A nanobody against the antidote component of a bacterial toxin-antitoxin system

The surface at issue is a stretch of beta strands and loops, together with the helical face beside them, on the antidote component of a bacterial toxin-antitoxin system. Aliphatic side chains lie there among polar and charged ones.

Target sequence: MATHNATIERKDSSATLKLALGETVLDIVLTEDKPNDVKTVFNKLLEQLKSGEFDFNLSDEKEDLYFHICKEYITQLNAELKSTYKELQDNGLL

Starting nanobody (VHH) sequence: EVQLVESGGGLVQPGGSLRLSCAASGFTFSSYAMSWVRQAPGKGLEWIGRIYSEVFRGYNPSLESLVTISRDNSKNTLYLQMNSLRAEDTATYYCARAADDNLLKEFNMDYWGQGTTVTVSS

The predicted pose of the binder on its target:
Amino acid sequence: MATHNATIERKDSSATLKLALGETVLDIVLTEDKPNDVKTVFNKLLEQLKSGEFDFNLSDEKEDLYFHICKEYITQLNAELKSTYKELQDNGLL
Amino acid sequence: EVQLVESGGGLVQPGGSLRLSCAASGFTFSSYAMSWVRQAPGKGLEWIGRIYSEVFRGYNPSLESLVTISRDNSKNTLYLQMNSLRAEDTATYYCARAADDNLLKEFNMDYWGQGTTVTVSS
Repeated sequence: MATHNATIERKDSSATLKLALGETVLDIVLTEDKPNDVKTVFNKLLEQLKSGEFDFNLSDEKEDLYFHICKEYITQLNAELKSTYKELQDNGLL
Repeated sequence: EVQLVESGGGLVQPGGSLRLSCAASGFTFSSYAMSWVRQAPGKGLEWIGRIYSEVFRGYNPSLESLVTISRDNSKNTLYLQMNSLRAEDTATYYCARAADDNLLKEFNMDYWGQGTTVTVSS
């Protein structure tokens, strides 16, 4: 059983994650214009990937798609926490 | 009750373009992924594509260059734009609602429209 392929097509200010799944190609547009929509899709995708039923190899990063998404999510959460902490300090709430 | 009503079908010449619409009612349209499926005369069903949101779509690879699926959640309407039409694109086109939100599994549609017929002929 072959691992499915995932690729990232990059353009100017956005990228498209393409998932090849049998006779279907799924396109996820990674745009800064709709960050909440992108976050919602990633949350749903993570839930479905962690079951282990589908394995994707992200060829651009030479790693498993699930690991890649988790690393990006953790990185984003760390940045948000640092920003929130700084804002609380600046306003004298800490 | 869930209702899906397709429109915009008709006769079009080869090389032409056509935009189909699907008016949805009876459910929270924005909460469901929506699909287009077609059936040529004497053939089985052929899945065209599915839209989850403006940032997440899926397509049949053989049709990806010919079609664009979009939705307008404020109007509860699903659209199918078709370009460079050929005689083999003659079919009845259906919109359908996905039964669940599983992104990676076989699609299971629970409600279907009555279809709209597209004929591509000179």

Structures and outcomes alike are computational: a prediction, not an assay, decides each comparison. Residues are numbered sequentially along each chain, not by an antibody scheme. Each variant is made from, and compared with, the best design so far, called the incumbent.

The first variant, R57S/D101G, removes a positive charge from the binder's CDR2 loop and a negative one from CDR3. The starting design has no reliable placement on the target, so neither old residue has assignable contacts. It would seem that the pair leaves predicted affinity lower. The variant's placement is also uncertain, and offers no explanation.

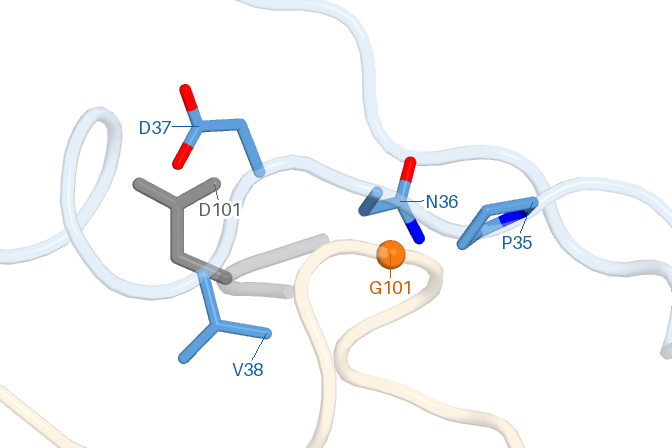
D101G near target Pro35, Asn36, Asp37 and Val38, with the old binder laid onto the new pose, the old side chain gray, the new residue orange and the target's residues blue. In every panel, a dashed line is a polar contact in that particular model; the text goes by what most predictions agree on, which may be fewer bonds.

Y59G strips the aromatic side chain from CDR2's Tyr59, whose partners are likewise unknown. By the model's reckoning, this variant is a weaker binder than the incumbent. No trustworthy interface emerges, although glycine may loosen the backbone.

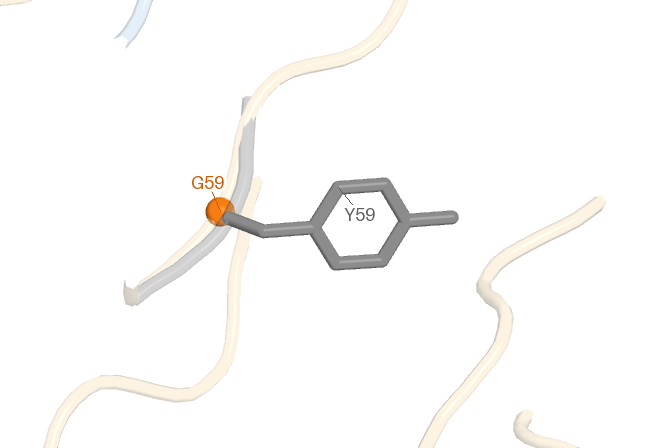
Y59G, with the old binder laid onto the new pose and no target residue near enough to draw.

F56R puts a long cationic side chain in place of CDR2's Phe56, a ring with no established contacts. Carrying it, the binder is expected to attach less firmly. The complex remains too uncertain to say why.

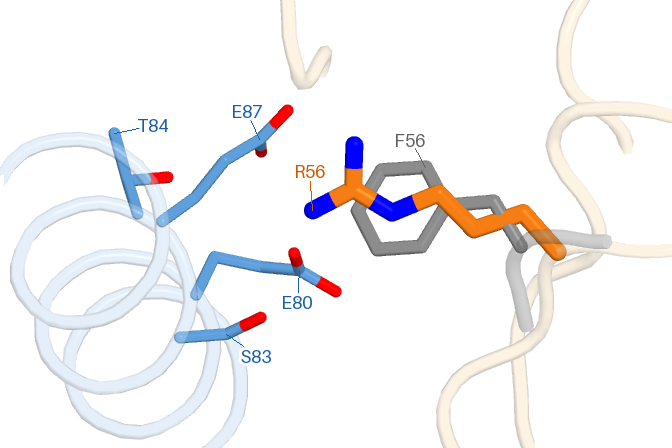
F56R near target Glu80, Ser83, Thr84 and Glu87, with the old binder overlaid on the new pose.

L103E makes CDR3's hydrophobic Leu103, also without defined partners, acidic. In predicted binding, the advantage goes to the incumbent. A carboxylate is costlier to bury than leucine, but there is no dependable geometry against which to check that idea.

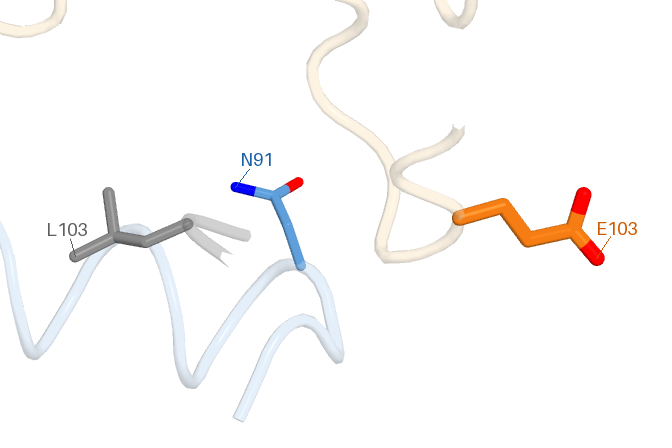
L103E near target Asn91, with the old binder overlaid on the new pose.

L104Y/K105V adds a ring and removes a charge at two CDR3 positions whose contacts are unresolved. The substitutions appear to leave computed affinity lower. The binder still finds no clear site, and their effects cannot be separated.

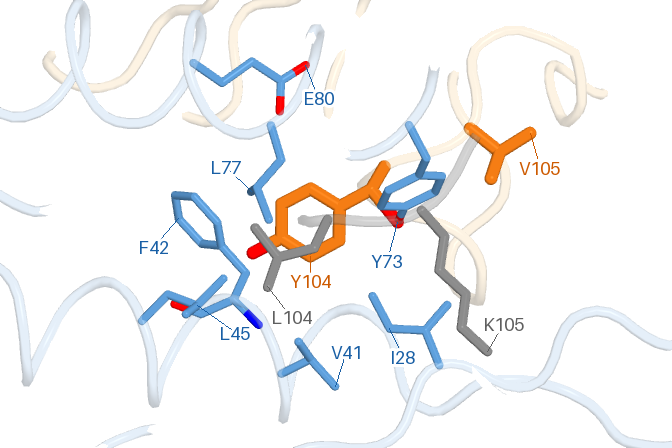
L104Y/K105V near target Ile28, Val41, Phe42, Leu45, Tyr73, Leu77 and Glu80, with the old binder overlaid on the new pose.

F56R/D101G combines two earlier substitutions, at binder residues with no known partners. The model rates the variant a weaker binder than the incumbent. Its contacts are too doubtful to interpret, and the starting design stays.

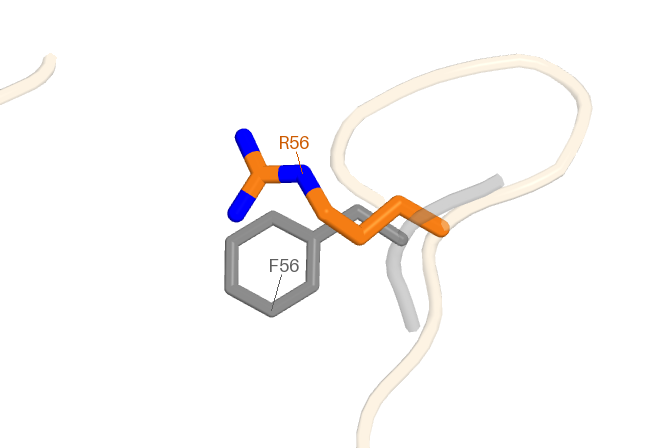
F56R, with the old binder overlaid on the new pose and no target residue within drawing distance.

G58A adds a methyl group to CDR2's Gly58, which has no assignable contacts. Carrying G58A, the binder is predicted to attach far more firmly, and this variant becomes the incumbent. It now has a definite placement, with binder Val55, Arg57 and Tyr59 making backbone-to-backbone hydrogen bonds to target Val29, Asp27 and Val25 respectively, as neighbouring strands do in a sheet. Ala58 itself only grazes target Thr24, Val25 and Leu26. Since alanine is less flexible than glycine, it probably helps by holding CDR2 in a shape suited to this pairing.

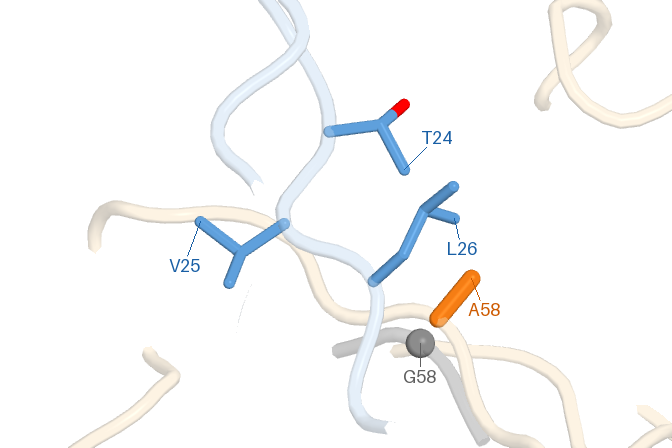
G58A beside target Thr24, Val25 and Leu26.

A58T replaces that lightly touching methyl with a branched side chain bearing a hydroxyl. Predicted binding favors the incumbent. Thr58 presses against target Thr24 and Leu26, while binder Trp47 loses contact with Thr24. In CDR3, Asp101 gains a hydrogen bond to target Gln48, and Leu104 reaches target Leu21. Added contact is evidently not enough; threonine may be too bulky to sit comfortably beside the paired strands.

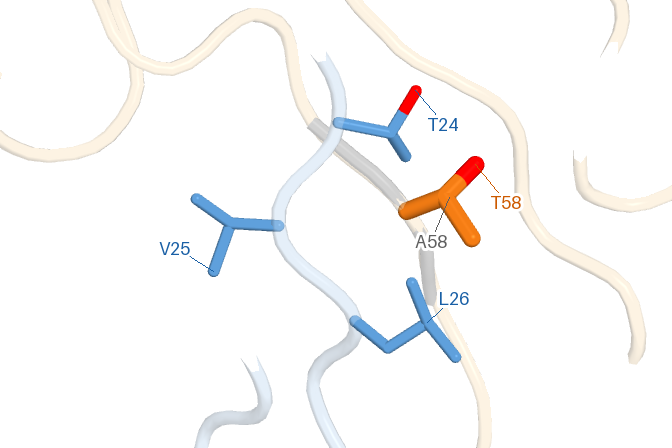
A58T beside target Thr24, Val25 and Leu26.

F56L exchanges the binder's Phe56, which lies against target Leu26, Ile28, Val41 and Lys44, for a smaller hydrophobic residue. It would seem that F56L leaves predicted affinity higher, and it is carried forward. Leu56 keeps only the helical partners, Val41 and Lys44, while binder Asp101 gains a hydrogen bond to target Gln48 and binder Leu104 meets target Leu21. Leucine may let both loops settle better between strand and helix. The same CDR3 contacts appear with A58T, however, so they alone do not account for the gain.

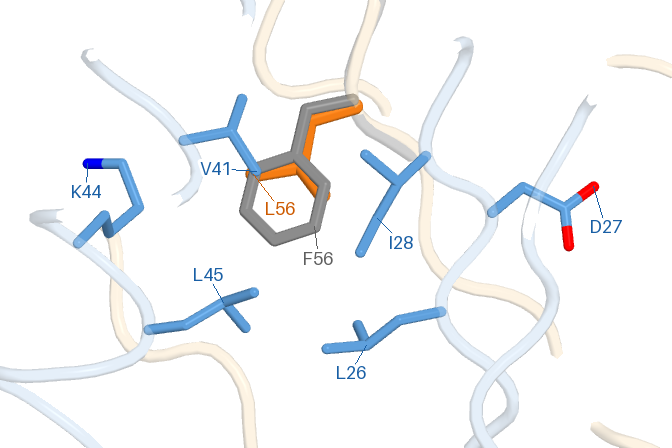
F56L among target Leu26, Asp27, Ile28, Val41, Lys44 and Leu45.

R57T shortens and neutralizes the binder's Arg57, whose backbone pairs with that of target Asp27. By the model's reckoning, the variant binds about as well as the incumbent, which is retained. Thr57 keeps the hydrogen bond, presumably because it needs no particular side chain. Binder Trp47 parts from target Thr24 at no evident cost.

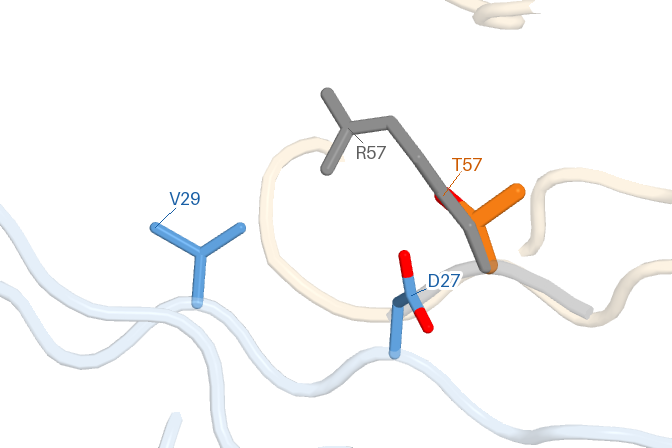
R57T beside target Asp27 and Val29.

N102S trims CDR3's Asn102, which only brushes target Gln48. With serine, the binder is expected to attach about as firmly, and the substitution is not kept. Ser102 makes the same glancing contact, suggesting that this side chain contributes little. Binder Glu106 no longer sits close to the like-charged target Glu23, without apparent benefit.

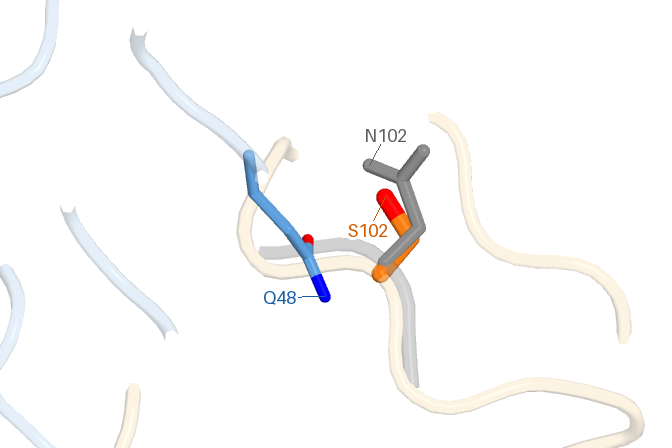
N102S beside target Gln48.

Y59Q substitutes a flexible amide for the binder's Tyr59, which rests on target Asp27 and pairs through its backbone with target Val25. In predicted binding, the incumbent holds a large advantage. The variant can no longer be placed reliably. Glutamine could make the same backbone bond, so the ring probably supplies packing or strand stability on which the pairing depends.

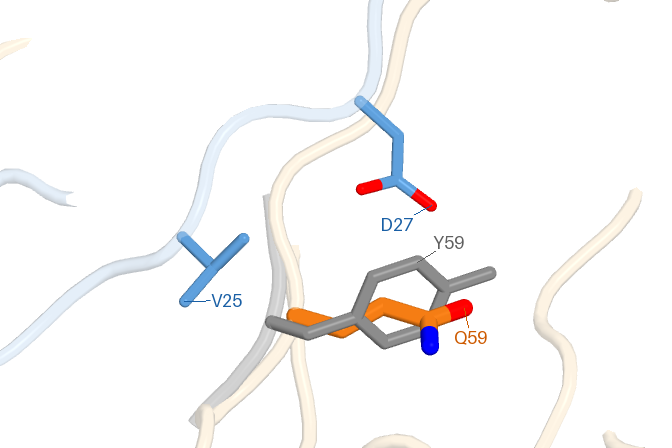
Y59Q beside target Val25 and Asp27, with the variant laid onto the earlier design's pose.

D101Y/L104T alters two CDR3 residues. Asp101 forms a salt bridge with target Lys44 and hydrogen bonds with target Gln48, while Leu104 nestles against target Leu21 and Leu49. The pair appears to leave computed affinity far lower. Tyr101 leans on Lys44 and keeps the backbone bond to Gln48, but loses the salt bridge and the other bond to Gln48. Thr104 merely skims target Leu21, Thr24 and Leu49, and binder Leu56 comes away from Lys44. Lost charge pairing, lost hydrophobic cover or both could be responsible.

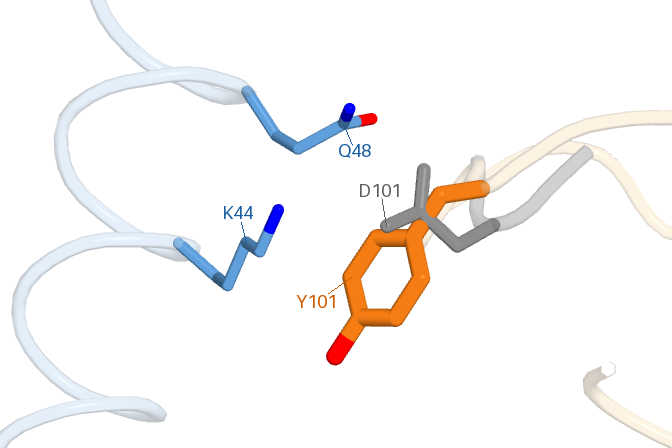
D101Y beside target Lys44 and Gln48.

D101E/E106K lengthens the binder's acidic partner for target Lys44 and reverses the charge of CDR3's Glu106, which lies near target Glu23. The model judges the variant about as good a binder as the incumbent, and neither substitution is adopted. Glu101 keeps the salt bridge and the backbone bond to target Gln48, though not the other bond to it, and Lys106 forms a salt bridge with Glu23. A gain may offset a loss, or both may be small, as is common for polar contacts competing with water.

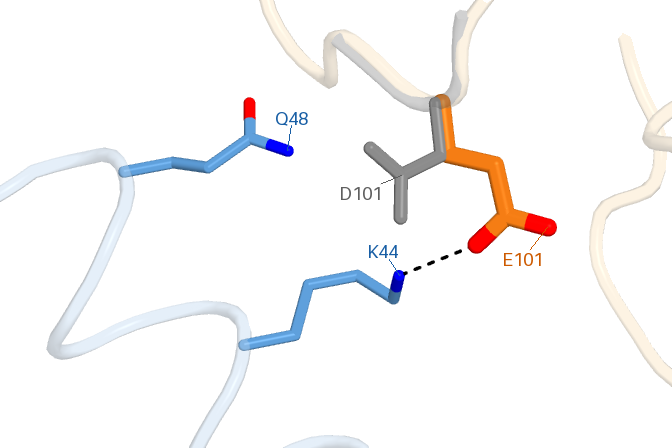
D101E beside target Lys44 and Gln48.

V55L/E106H changes both loops. The binder's Val55 pairs with the backbone of target Val29 and contacts Val29 and Asp37, while its Glu106 still faces target Glu23. Carrying both substitutions, the binder is predicted to attach more firmly, and the variant becomes the incumbent. Leu55 preserves valine's contacts and extends to target Thr31 and Val38. His106 lies against Glu23 and hydrogen bonds to its backbone and to target Thr24, from which binder Trp47 withdraws. Broader packing and the exchange of repulsion for hydrogen bonds are both plausible causes, but no variant isolates either.

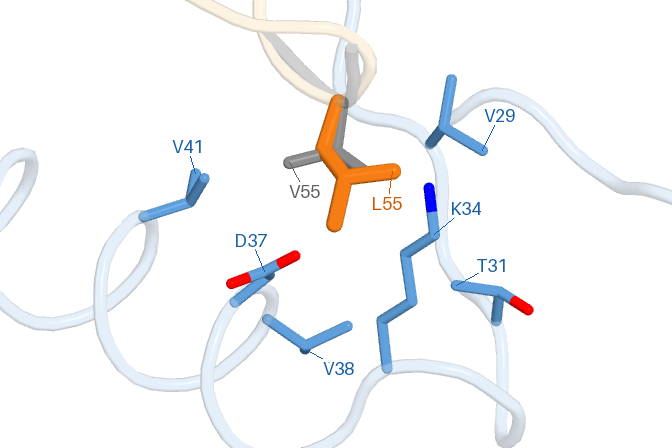
V55L among target Val29, Thr31, Lys34, Asp37, Val38 and Val41.

R57N places a short neutral amide at the binder's Arg57, still paired with the backbone of target Asp27. Predicted binding is essentially tied, so arginine stays. Asn57 maintains the pairing, which suggests that the positive charge earns little despite the nearby acid.

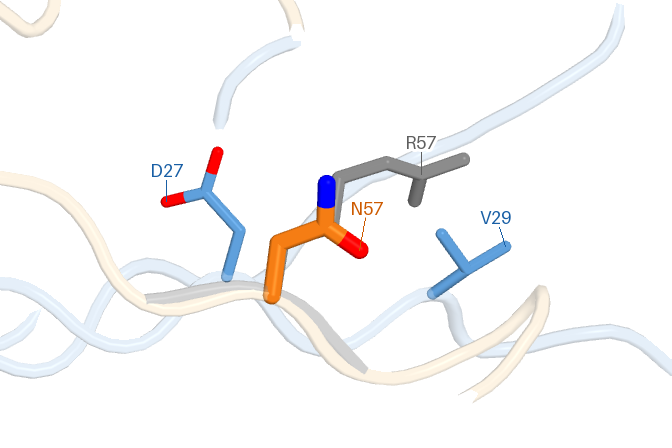
R57N beside target Asp27 and Val29.

L55F enlarges the binder's Leu55, which touches target Val29, Thr31, Asp37 and Val38. It would seem that L55F leaves modelled affinity about where it was, and leucine is retained. Phe55 keeps the backbone bond to Val29 and trades Val38 for target Lys34, which loses its salbridge to binder Glu54. The ring seems to redistribute contacts without improving them overall.

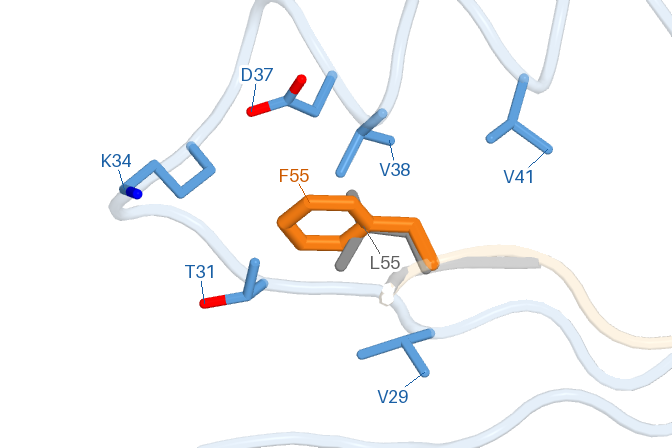
L55F among target Val29, Thr31, Lys34, Asp37, Val38 and Val41.

R57S reduces the binder's Arg57, the backbone partner of target Asp27, to a small polar residue. By the model's reckoning, the variant binds about as well as the incumbent and does not replace it. Ser57 preserves the hydrogen bond, as threonine and asparagine do, again pointing to the main chain as this position's contribution.

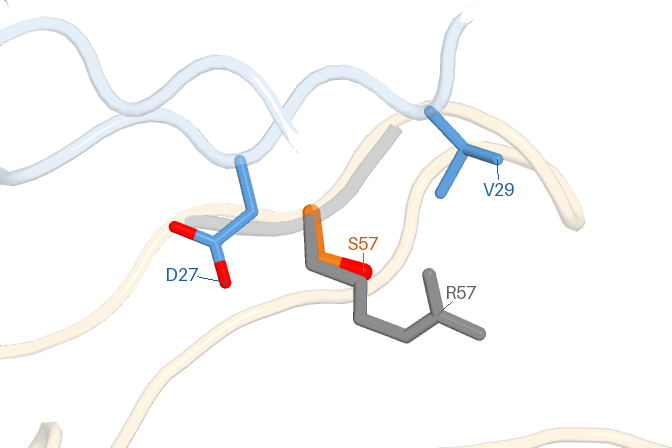
R57S beside target Asp27 and Val29.

The best design overall carries V55L/F56L/G58A/E106H. Its interface is modelled with confidence, and it is predicted to bind far better than the starting nanobody.

Final sequence: EVQLVESGGGLVQPGGSLRLSCAASGFTFSSYAMSWVRQAPGKGLEWIGRIYSELLRAYNPSLESLVTISRDNSKNTLYLQMNSLRAEDTATYYCARAADDNLLKHFNMDYWGQGTTVTVSS

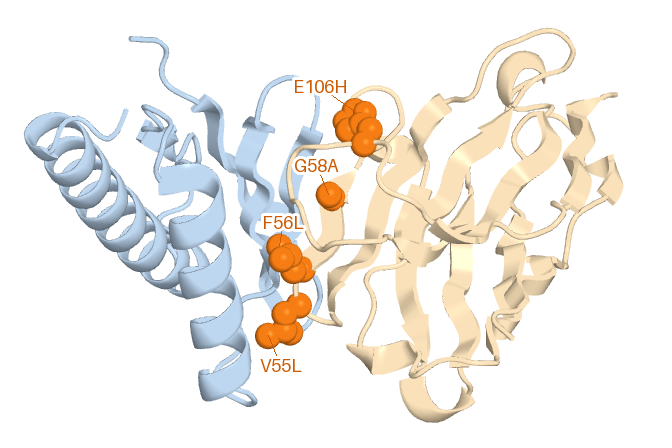
The whole final complex, with the target pale blue, the binder pale orange and the side chains that differ from the start as orange spheres.

Against this target, the predictions favor a CDR2 that pairs as a strand, through binder positions 55, 57 and 59, with target Val29, Asp27 and Val25. They prefer alanine to glycine or threonine at 58, leucine to phenylalanine at 56, and tyrosine at 59. Position 55 accepts either leucine or phenylalanine, and 57 tolerates several polar side chains once the pairing exists. At the flanks, binder Glu54 and Glu64 form salt bridges with target Lys34 and Lys18, and binder Pro61 covers target Glu23 to Val25, although no variant tests these three.

In CDR3, the favored arrangement has an acid at 101 facing target Lys44, Leu103 against target Leu26, Lys44, Leu45 and Gln48, and Leu104 against target Leu21 and Leu49. Histidine at 106 appears to suit target Glu23 and Thr24, though its evidence is shared with Leu55. The predictions argue against removing the ring at 59, or giving up the acid at 101 and the leucine at 104 together. More tentatively, since those variants lack a reliable placement, they also disfavor arginine at 56 and glutamate at 103.